A methionine sits on a loop of the type IV pilus assembly protein PilZ from Nitrobacteraceae, its flexible, greasy side chain flanked by a serine and a phenylalanine. It was part of the site for an 83-residue helical minibinder, along with neighboring strands and a helix near the target's C-terminus. The structures and binding effects described here were all predicted by computation, and none was measured.

The target sequence: MSIAASKRAIALPRFSLPKLRRSKAPAFSRRHSRHACVLIGTMKVIEIGAEFDGALLEVSRGGCTFRQASMFLLDRVNEVVLVHTEFFEIEGRIRAVRPDGYGIQFFGEIEESVVDRIVDEYGFTVADSFLAKRN

The starting binder: MSEEEWREEEEILEKLVRLYQRDPEEFFEYIEEILDPEILEKLRELLEKVVKNAASPEEARRRIKALIAIFLLLFGREREEEQ

This is the structural model for those sequences.
Amino acid sequence: MSIAASKRAIALPRFSLPKLRRSKAPAFSRRHSRHACVLIGTMKVIEIGAEFDGALLEVSRGGCTFRQASMFLLDRVNEVVLVHTEFFEIEGRIRAVRPDGYGIQFFGEIEESVVDRIVDEYGFTVADSFLAKRN
Amino acid sequence: MSEEEWREEEEILEKLVRLYQRDPEEFFEYIEEILDPEILEKLRELLEKVVKNAASPEEARRRIKALIAIFLLLFGREREEEQ
Repeated sequence: MSIAASKRAIALPRFSLPKLRRSKAPAFSRRHSRHACVLIGTMKVIEIGAEFDGALLEVSRGGCTFRQASMFLLDRVNEVVLVHTEFFEIEGRIRAVRPDGYGIQFFGEIEESVVDRIVDEYGFTVADSFLAKRN
Repeated sequence: MSEEEWREEEEILEKLVRLYQRDPEEFFEYIEEILDPEILEKLRELLEKVVKNAASPEEARRRIKALIAIFLLLFGREREEEQ
């Protein structure tokens, strides 16, 4: 019986890049503008007290995308979290789990001036133009 | 996903964090074929901010690890090379 089921093929981590597939945003959305960024922060899952390091990759007055710095993202849709960064701390609810992170809707809004500072200091777009062009 | 693969990837990440802390230029030479130049420059800028602003060596290391992991996971190049 010689099952080398998972032979330790030492591949370099194939850091997964779930290419952003374009879903159409609803045409009638009145959401706050979302801004691309990379802002280090933490997310605490309130019910269990677990804290996770990561970064905000997108931010608006009413929400953010938080990418936990881990290989996996557990399905945490509907969990209540506390988002903490050097600019703000706010509670919210996870509405989506995507490869680029947790989509979080805040229980409130952060100030527009705070969003502006984040974009000014940590704004960064790797968006579709990078991925589509790749050169 | 197997636990051994996951552990191996975590160990590689820890090695990269130590490399950055000891020799940042060698670190960037090492990951340069994984990340595009514009992304590399942003990572360099952010890592420098994290080190400068950290309240403790432990916080710096955690934040360095988080940034490196996120950049590699989200912005690392696929090894396909063919289109």

That methionine is target Met71, and the binder's first helix initially rested against it. The third helix met target Val38 and the stretch from Glu121 to Phe124, while the fourth lay across the strands bearing target Ile40, Ala55 and Arg67. Each variant was built on the best design so far and compared with it.

The first variant put arginine in place of Glu8 and lysine in place of Leu74. Predicted binding was about the same. On the fourth helix, Lys74 kept the leucine's contact with target Leu57, exchanged Arg67 for Leu17 and formed a salt bridge with Asp100. The binder's Arg8, however, brought a positive charge near target Arg14. The effects may have offset each other, and neither mutation was kept.

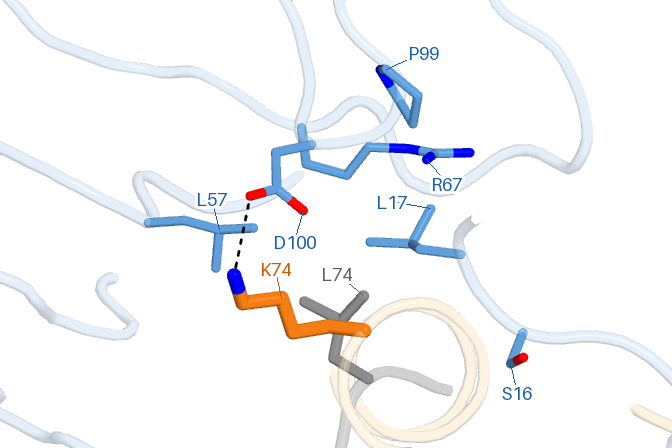
Lysine in place of Leu74 near target Leu17, Leu57 and Asp100, with the old side chain gray, the new one orange and target residues blue. Each close-up shows one of several predicted models, with close polar atoms joined by dashes; the description keeps to bonds found in a majority of the models.

Arginine in place of Met1, with aspartate in place of Glu78, also left predicted affinity essentially unchanged. Met1 had leaned on target Phe72, whereas the arginine found no steady partner. Position 78, in the binder's tail, only grazed the target before and after. The pose shifted, but the starting design stayed.

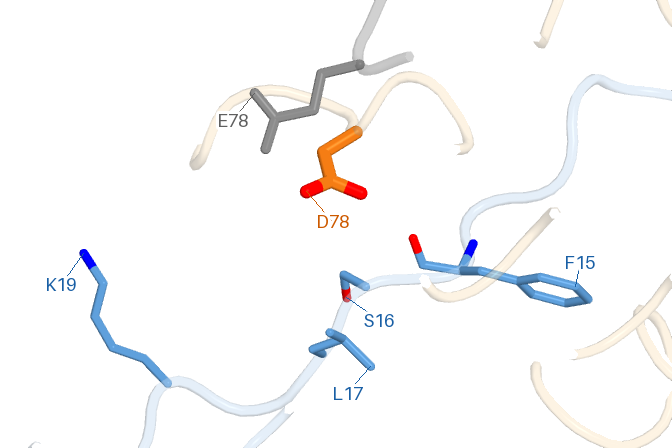
Aspartate in place of Glu78, beside target Phe15, Leu17 and Lys19.

With phenylalanine in place of Ile12, the calculation showed no real preference. This first-helix position moved from target Pro13 to Ile10 as the binder resettled. One hydrophobic contact seems simply to have replaced another, and the mutation was dropped.

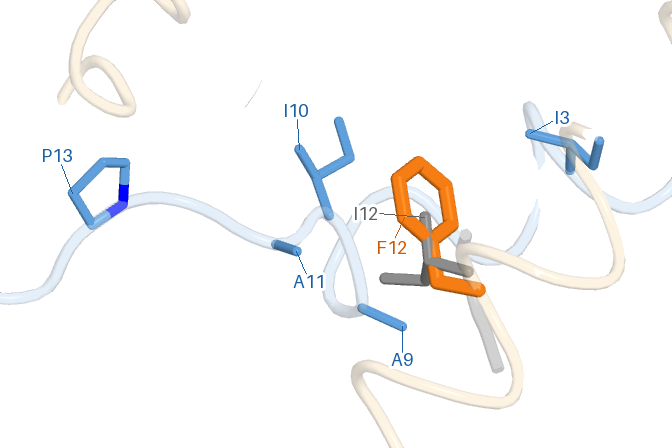
Phenylalanine in place of Ile12, with target Ile10 and Pro13.

Next came serine in place of Ala66 and leucine in place of Phe71, both on the fourth helix. Predicted binding was weaker. Like the alanine, the serine only brushed target Ile40, Asp53, Gly54 and Ala69. The leucine barely reached target Val38, which the phenyl ring had packed against, and binder contacts with target Pro13 and Phe15 vanished elsewhere. Lost hydrophobic packing is a plausible cause, though the two mutations were not tried separately.

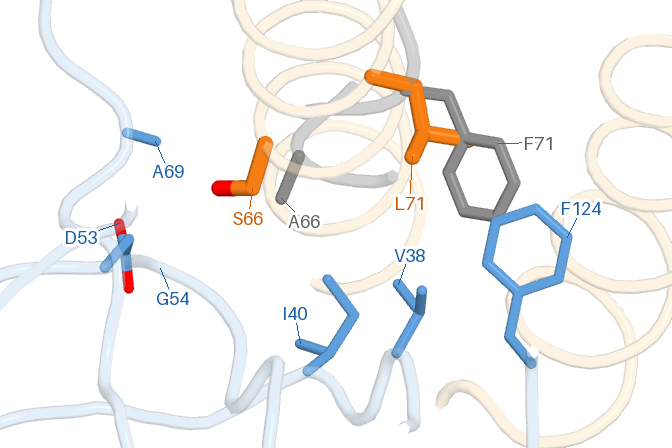
Serine in place of Ala66 and leucine in place of Phe71, near target Val38, Ile40 and Gly54.

Leucine in place of Lys42, together with threonine in place of Leu73, was strongly disfavored by the calculation. On the third helix, Leu42 still touched target Phe124 but had no amine to make the lysine's hydrogen bond to the backbone of Gly123. On the fourth, the short threonine gave up the leucine's packing against target Phe15 and Met71. The binder's Phe75 also left target Val126. Either mutation, or both, could have been responsible.

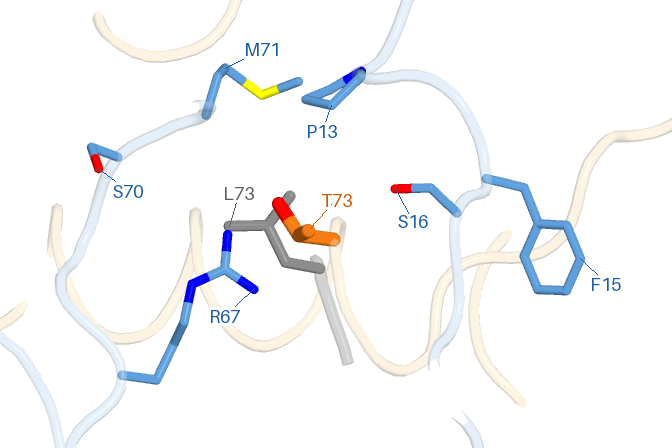
Threonine in place of Leu73, with target Phe15, Arg67 and Met71.

Alanine in place of Leu46 caused a large decrease in predicted affinity on its own. From the third helix, the leucine had packed against target Val38 and Tyr122, and a methyl group held neither. The pose shifted, and the binder lost both the Lys42 hydrogen bond and the Phe75 contact with target Val126. Leu46 therefore appeared to be an anchor that also kept nearby interactions in register.

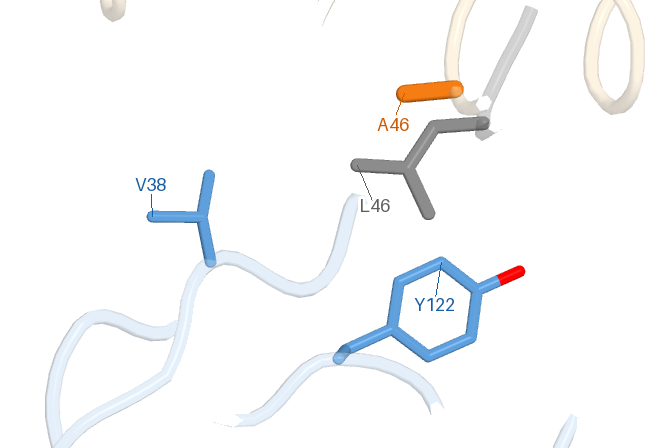
Alanine in place of Leu46, facing target Val38 and Tyr122.

Isoleucine in place of Ala66 was favored by the calculation. Where the alanine had scarcely touched the target, the larger side chain packed against Ile40, Asp53 and Gly54, taking over the last of these from the binder's Ile70. Glycine has no side chain, so it probably left room on the strand for a branched hydrocarbon to fill. This became the best design so far.

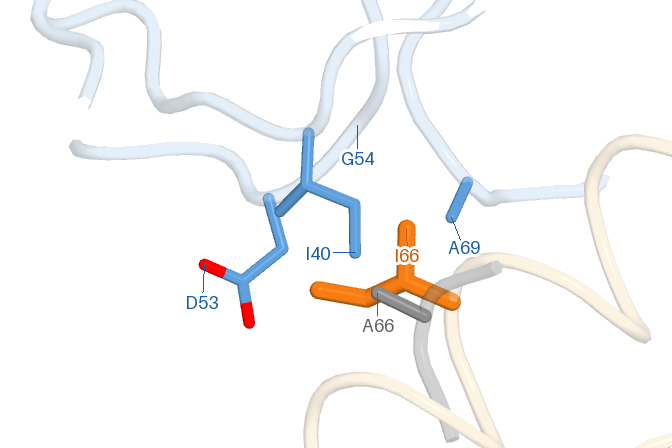
Isoleucine in place of Ala66, over target Ile40, Asp53 and Gly54.

The next variant combined methionine in place of Arg18, tyrosine in place of Leu46, isoleucine in place of Val50 and tyrosine in place of Ala69. Predicted affinity decreased. Met18 stayed clear of the target, but Ile50 reached target Ile40, and Tyr69 packed against target Phe15 and the Met71 loop. Tyr46 kept the leucine's partners, added target Phe124 and hydrogen-bonded to the backbone of Tyr122 and Gly123. Meanwhile the binder's Lys42 lost its bond to that glycine, and contacts with target Ile10 and Phe130 disappeared. The added bulk may have disturbed the fit, but the contacts single out no cause, and all four mutations were discarded.

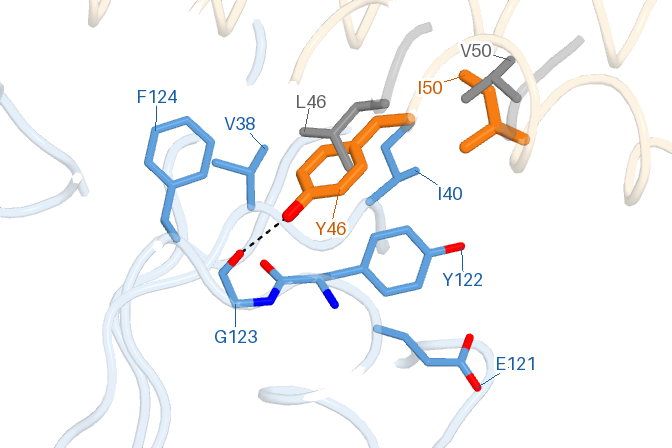
Tyrosine in place of Leu46 and isoleucine in place of Val50, with target Val38, Ile40, Tyr122 and Gly123.

Phenylalanine in place of Glu9 and valine in place of Ile70 made little difference to predicted binding. In the best design so far, Glu9 touched target Arg14 and Phe15 and hydrogen-bonded to the arginine's backbone. The phenylalanine lay against target Met71 instead. The smaller Val70 kept target Ala55 and Ala69 but lost Arg67. The pair was not adopted.

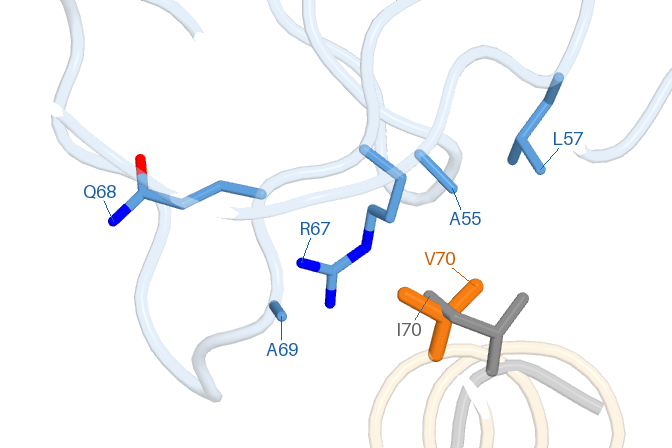
Valine in place of Ile70, near target Ala55, Arg67 and Ala69.

Those two mutations were then joined by valine in place of Leu13 and isoleucine in place of Leu73. Predicted binding was stronger. Phe9 now packed against target Pro13, Phe15 and Met71, a nonpolar group well suited to an aromatic ring, while Val70 behaved as before. Ile73 added target Arg67 to the leucine's contacts with Ser70 and Met71. Position 13 had no steady target contact either way, and the binder's Trp6 came away from target Met71 and Phe72. Comparison with the previous variant suggests that Val13, Ile73 or both made the difference, perhaps with help from the original pair. All four were carried forward.

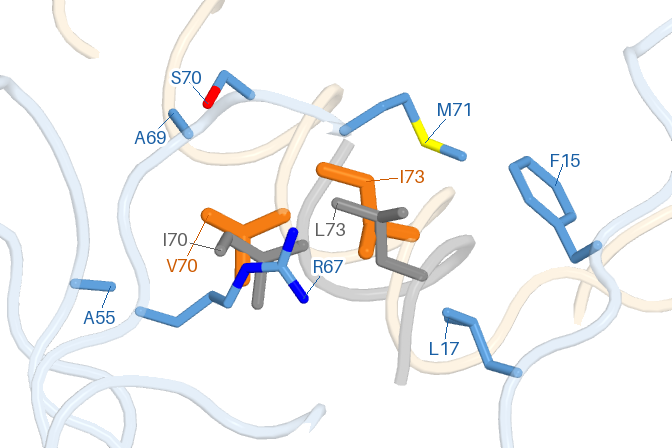
Isoleucine in place of Leu73 and valine in place of Ile70, with target Ala55, Arg67, Ser70 and Met71.

Arginine in place of Phe9, with asparagine in place of Arg63, decreased predicted affinity. Arg9 kept target Phe15 and Met71 and hydrogen-bonded to the backbone of Arg14, but lost Pro13. Asn63, on the fourth helix, still touched target Ile40, while the binder's Val70 lost target Ala55. A positive charge near target Arg14 may have been unwelcome, although the shorter side chain at 63 could also have mattered. Phe9 and Arg63 stayed.

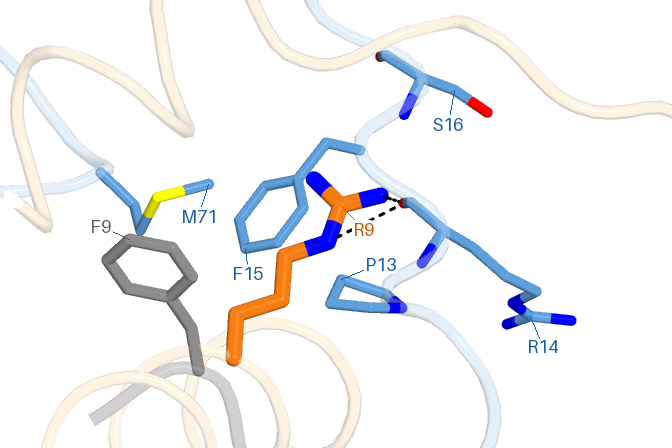
Arginine in place of Phe9, among target Pro13, Arg14, Phe15 and Met71.

For glutamate in place of Trp6 and valine in place of Leu74, predicted affinity increased. The tryptophan had by now only skimmed the target. The glutamate packed along target Ser70, Met71 and Phe72 and hydrogen-bonded to the backbone of the latter two, as suits a carboxylate facing a loop's exposed amides. Val74 retained target Leu57 and Arg67 while releasing Asp100. The new hydrogen bonds offer a likely explanation, but the mutations were only tested together, and both entered the best design so far.

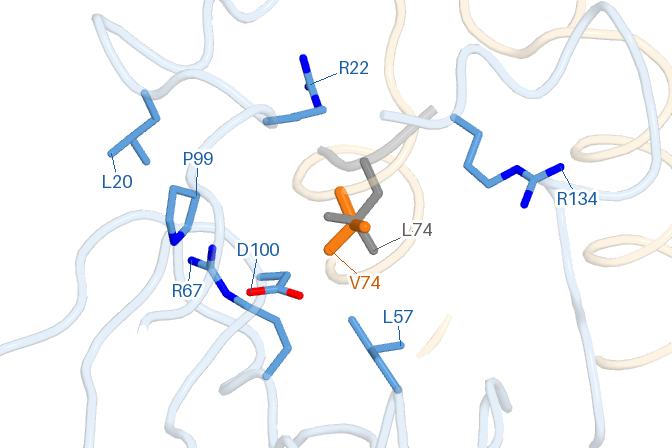
Valine in place of Leu74, with target Leu57, Arg67 and Asp100.

Arginine in place of Glu29 and glutamine in place of Ile73 were neither favored nor disfavored by the calculation. The second helix lost the glutamate's contact with target Lys7, while Gln73 kept target Arg67 and Met71 but not Ser70. The pose shifted and the first helix picked up contacts, possibly compensating. Neither mutation was retained.

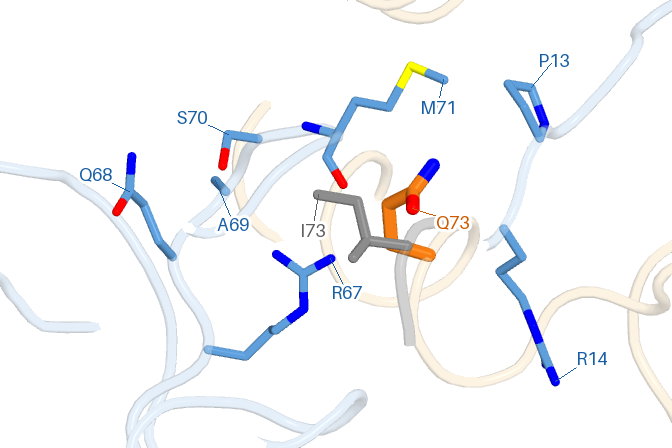
Glutamine in place of Ile73, beside target Arg67, Ser70 and Met71.

Glutamine in place of Ile73 returned with proline in place of Met1, and predicted binding held roughly level. Position 1 had no steady target contact before or after, and the glutamine packed only against target Met71. Position 73 thus seemed to tolerate a long polar side chain, though the isoleucine remained.

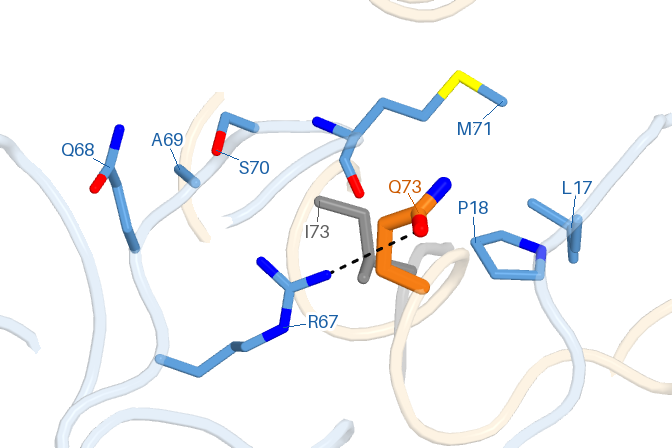
Glutamine in place of Ile73, near target Arg67, Ala69 and Met71.

Arginine in place of both Lys15 and Glu80 left predicted affinity about where it was. Neither original residue had a steady hold on the target. Arg15 merely brushed target Ile3 and Arg80 found no partner, consistent with peripheral positions. Both were set aside.

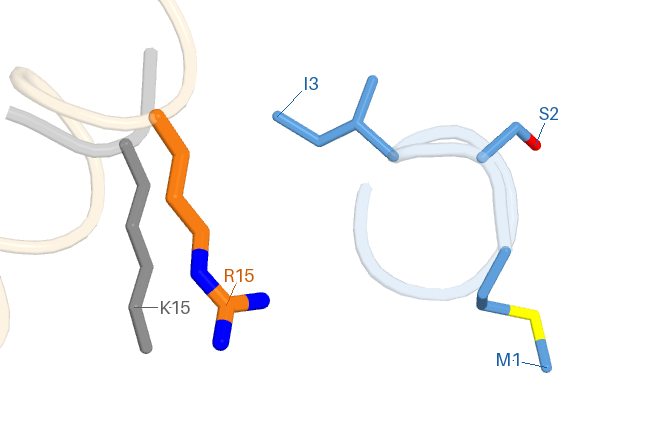
Arginine in place of Lys15, near target Met1, Ser2 and Ile3.

Proline in place of Met1 and glutamine in place of Glu10 gave much the same predicted binding. Both positions gained partners: Pro1 packed against target Met71 and Phe72, and Gln10 hydrogen-bonded to the backbone of target Ala69. The binder's Glu6, however, lost its Met71 packing and exchanged its bond to target Phe72 for one to Ser70. Contacts around the loop seem to have been redistributed without net gain, and the pair was not kept.

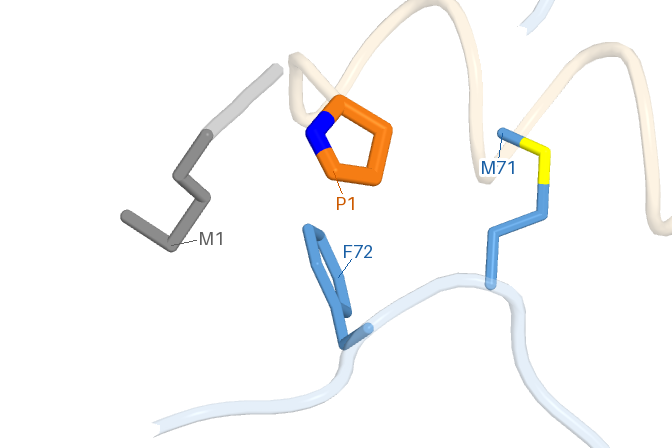
Proline in place of Met1, beside target Met71 and Phe72, with the old binder laid onto the new pose.

The best design overall was the one that introduced Glu6 and Val74, and it also carried Phe9, Val13, Ile66, Val70 and Ile73. Its predicted binding was far stronger than that of the starting binder, with a confidently modelled interface.

Its sequence: MSEEEEREFEEIVEKLVRLYQRDPEEFFEYIEEILDPEILEKLRELLEKVVKNAASPEEARRRIKILIAVFLIVFGREREEEQ

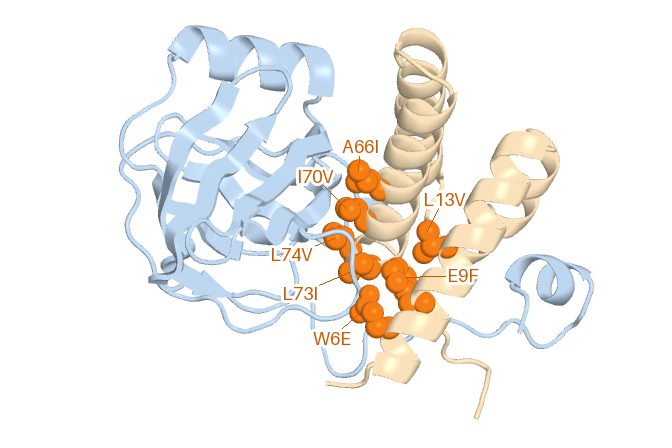
The whole final complex, with the target pale blue, the binder pale orange and side chains that differ from the start shown as orange spheres.

For this target, the predictions favor a binder with leucine at 46 against target Val38 and Tyr122, and a branched hydrophobic residue at 66 over target Ile40 and Gly54. Those two positions have the clearest evidence, since each was changed alone. With less certainty, they favor keeping Lys42 for the backbone of target Gly123 and Phe71 for target Val38, with compact aliphatic side chains at 70, 73 and 74 along the strands and adjoining loop. Around target Met71, the favored design offered an aromatic ring from position 9 and a carboxylate from position 6 that bonded to the backbone.

The calculations argue most clearly against cutting position 46 down to alanine. Combinations that put leucine at 42 with threonine at 73, serine at 66 with leucine at 71, or arginine at 9 with asparagine at 63 were also disfavored, as was the one with tyrosines at 46 and 69. Changes at the binder's ends offered little predicted gain, and new contacts were no guarantee of stronger predicted binding when established ones were lost.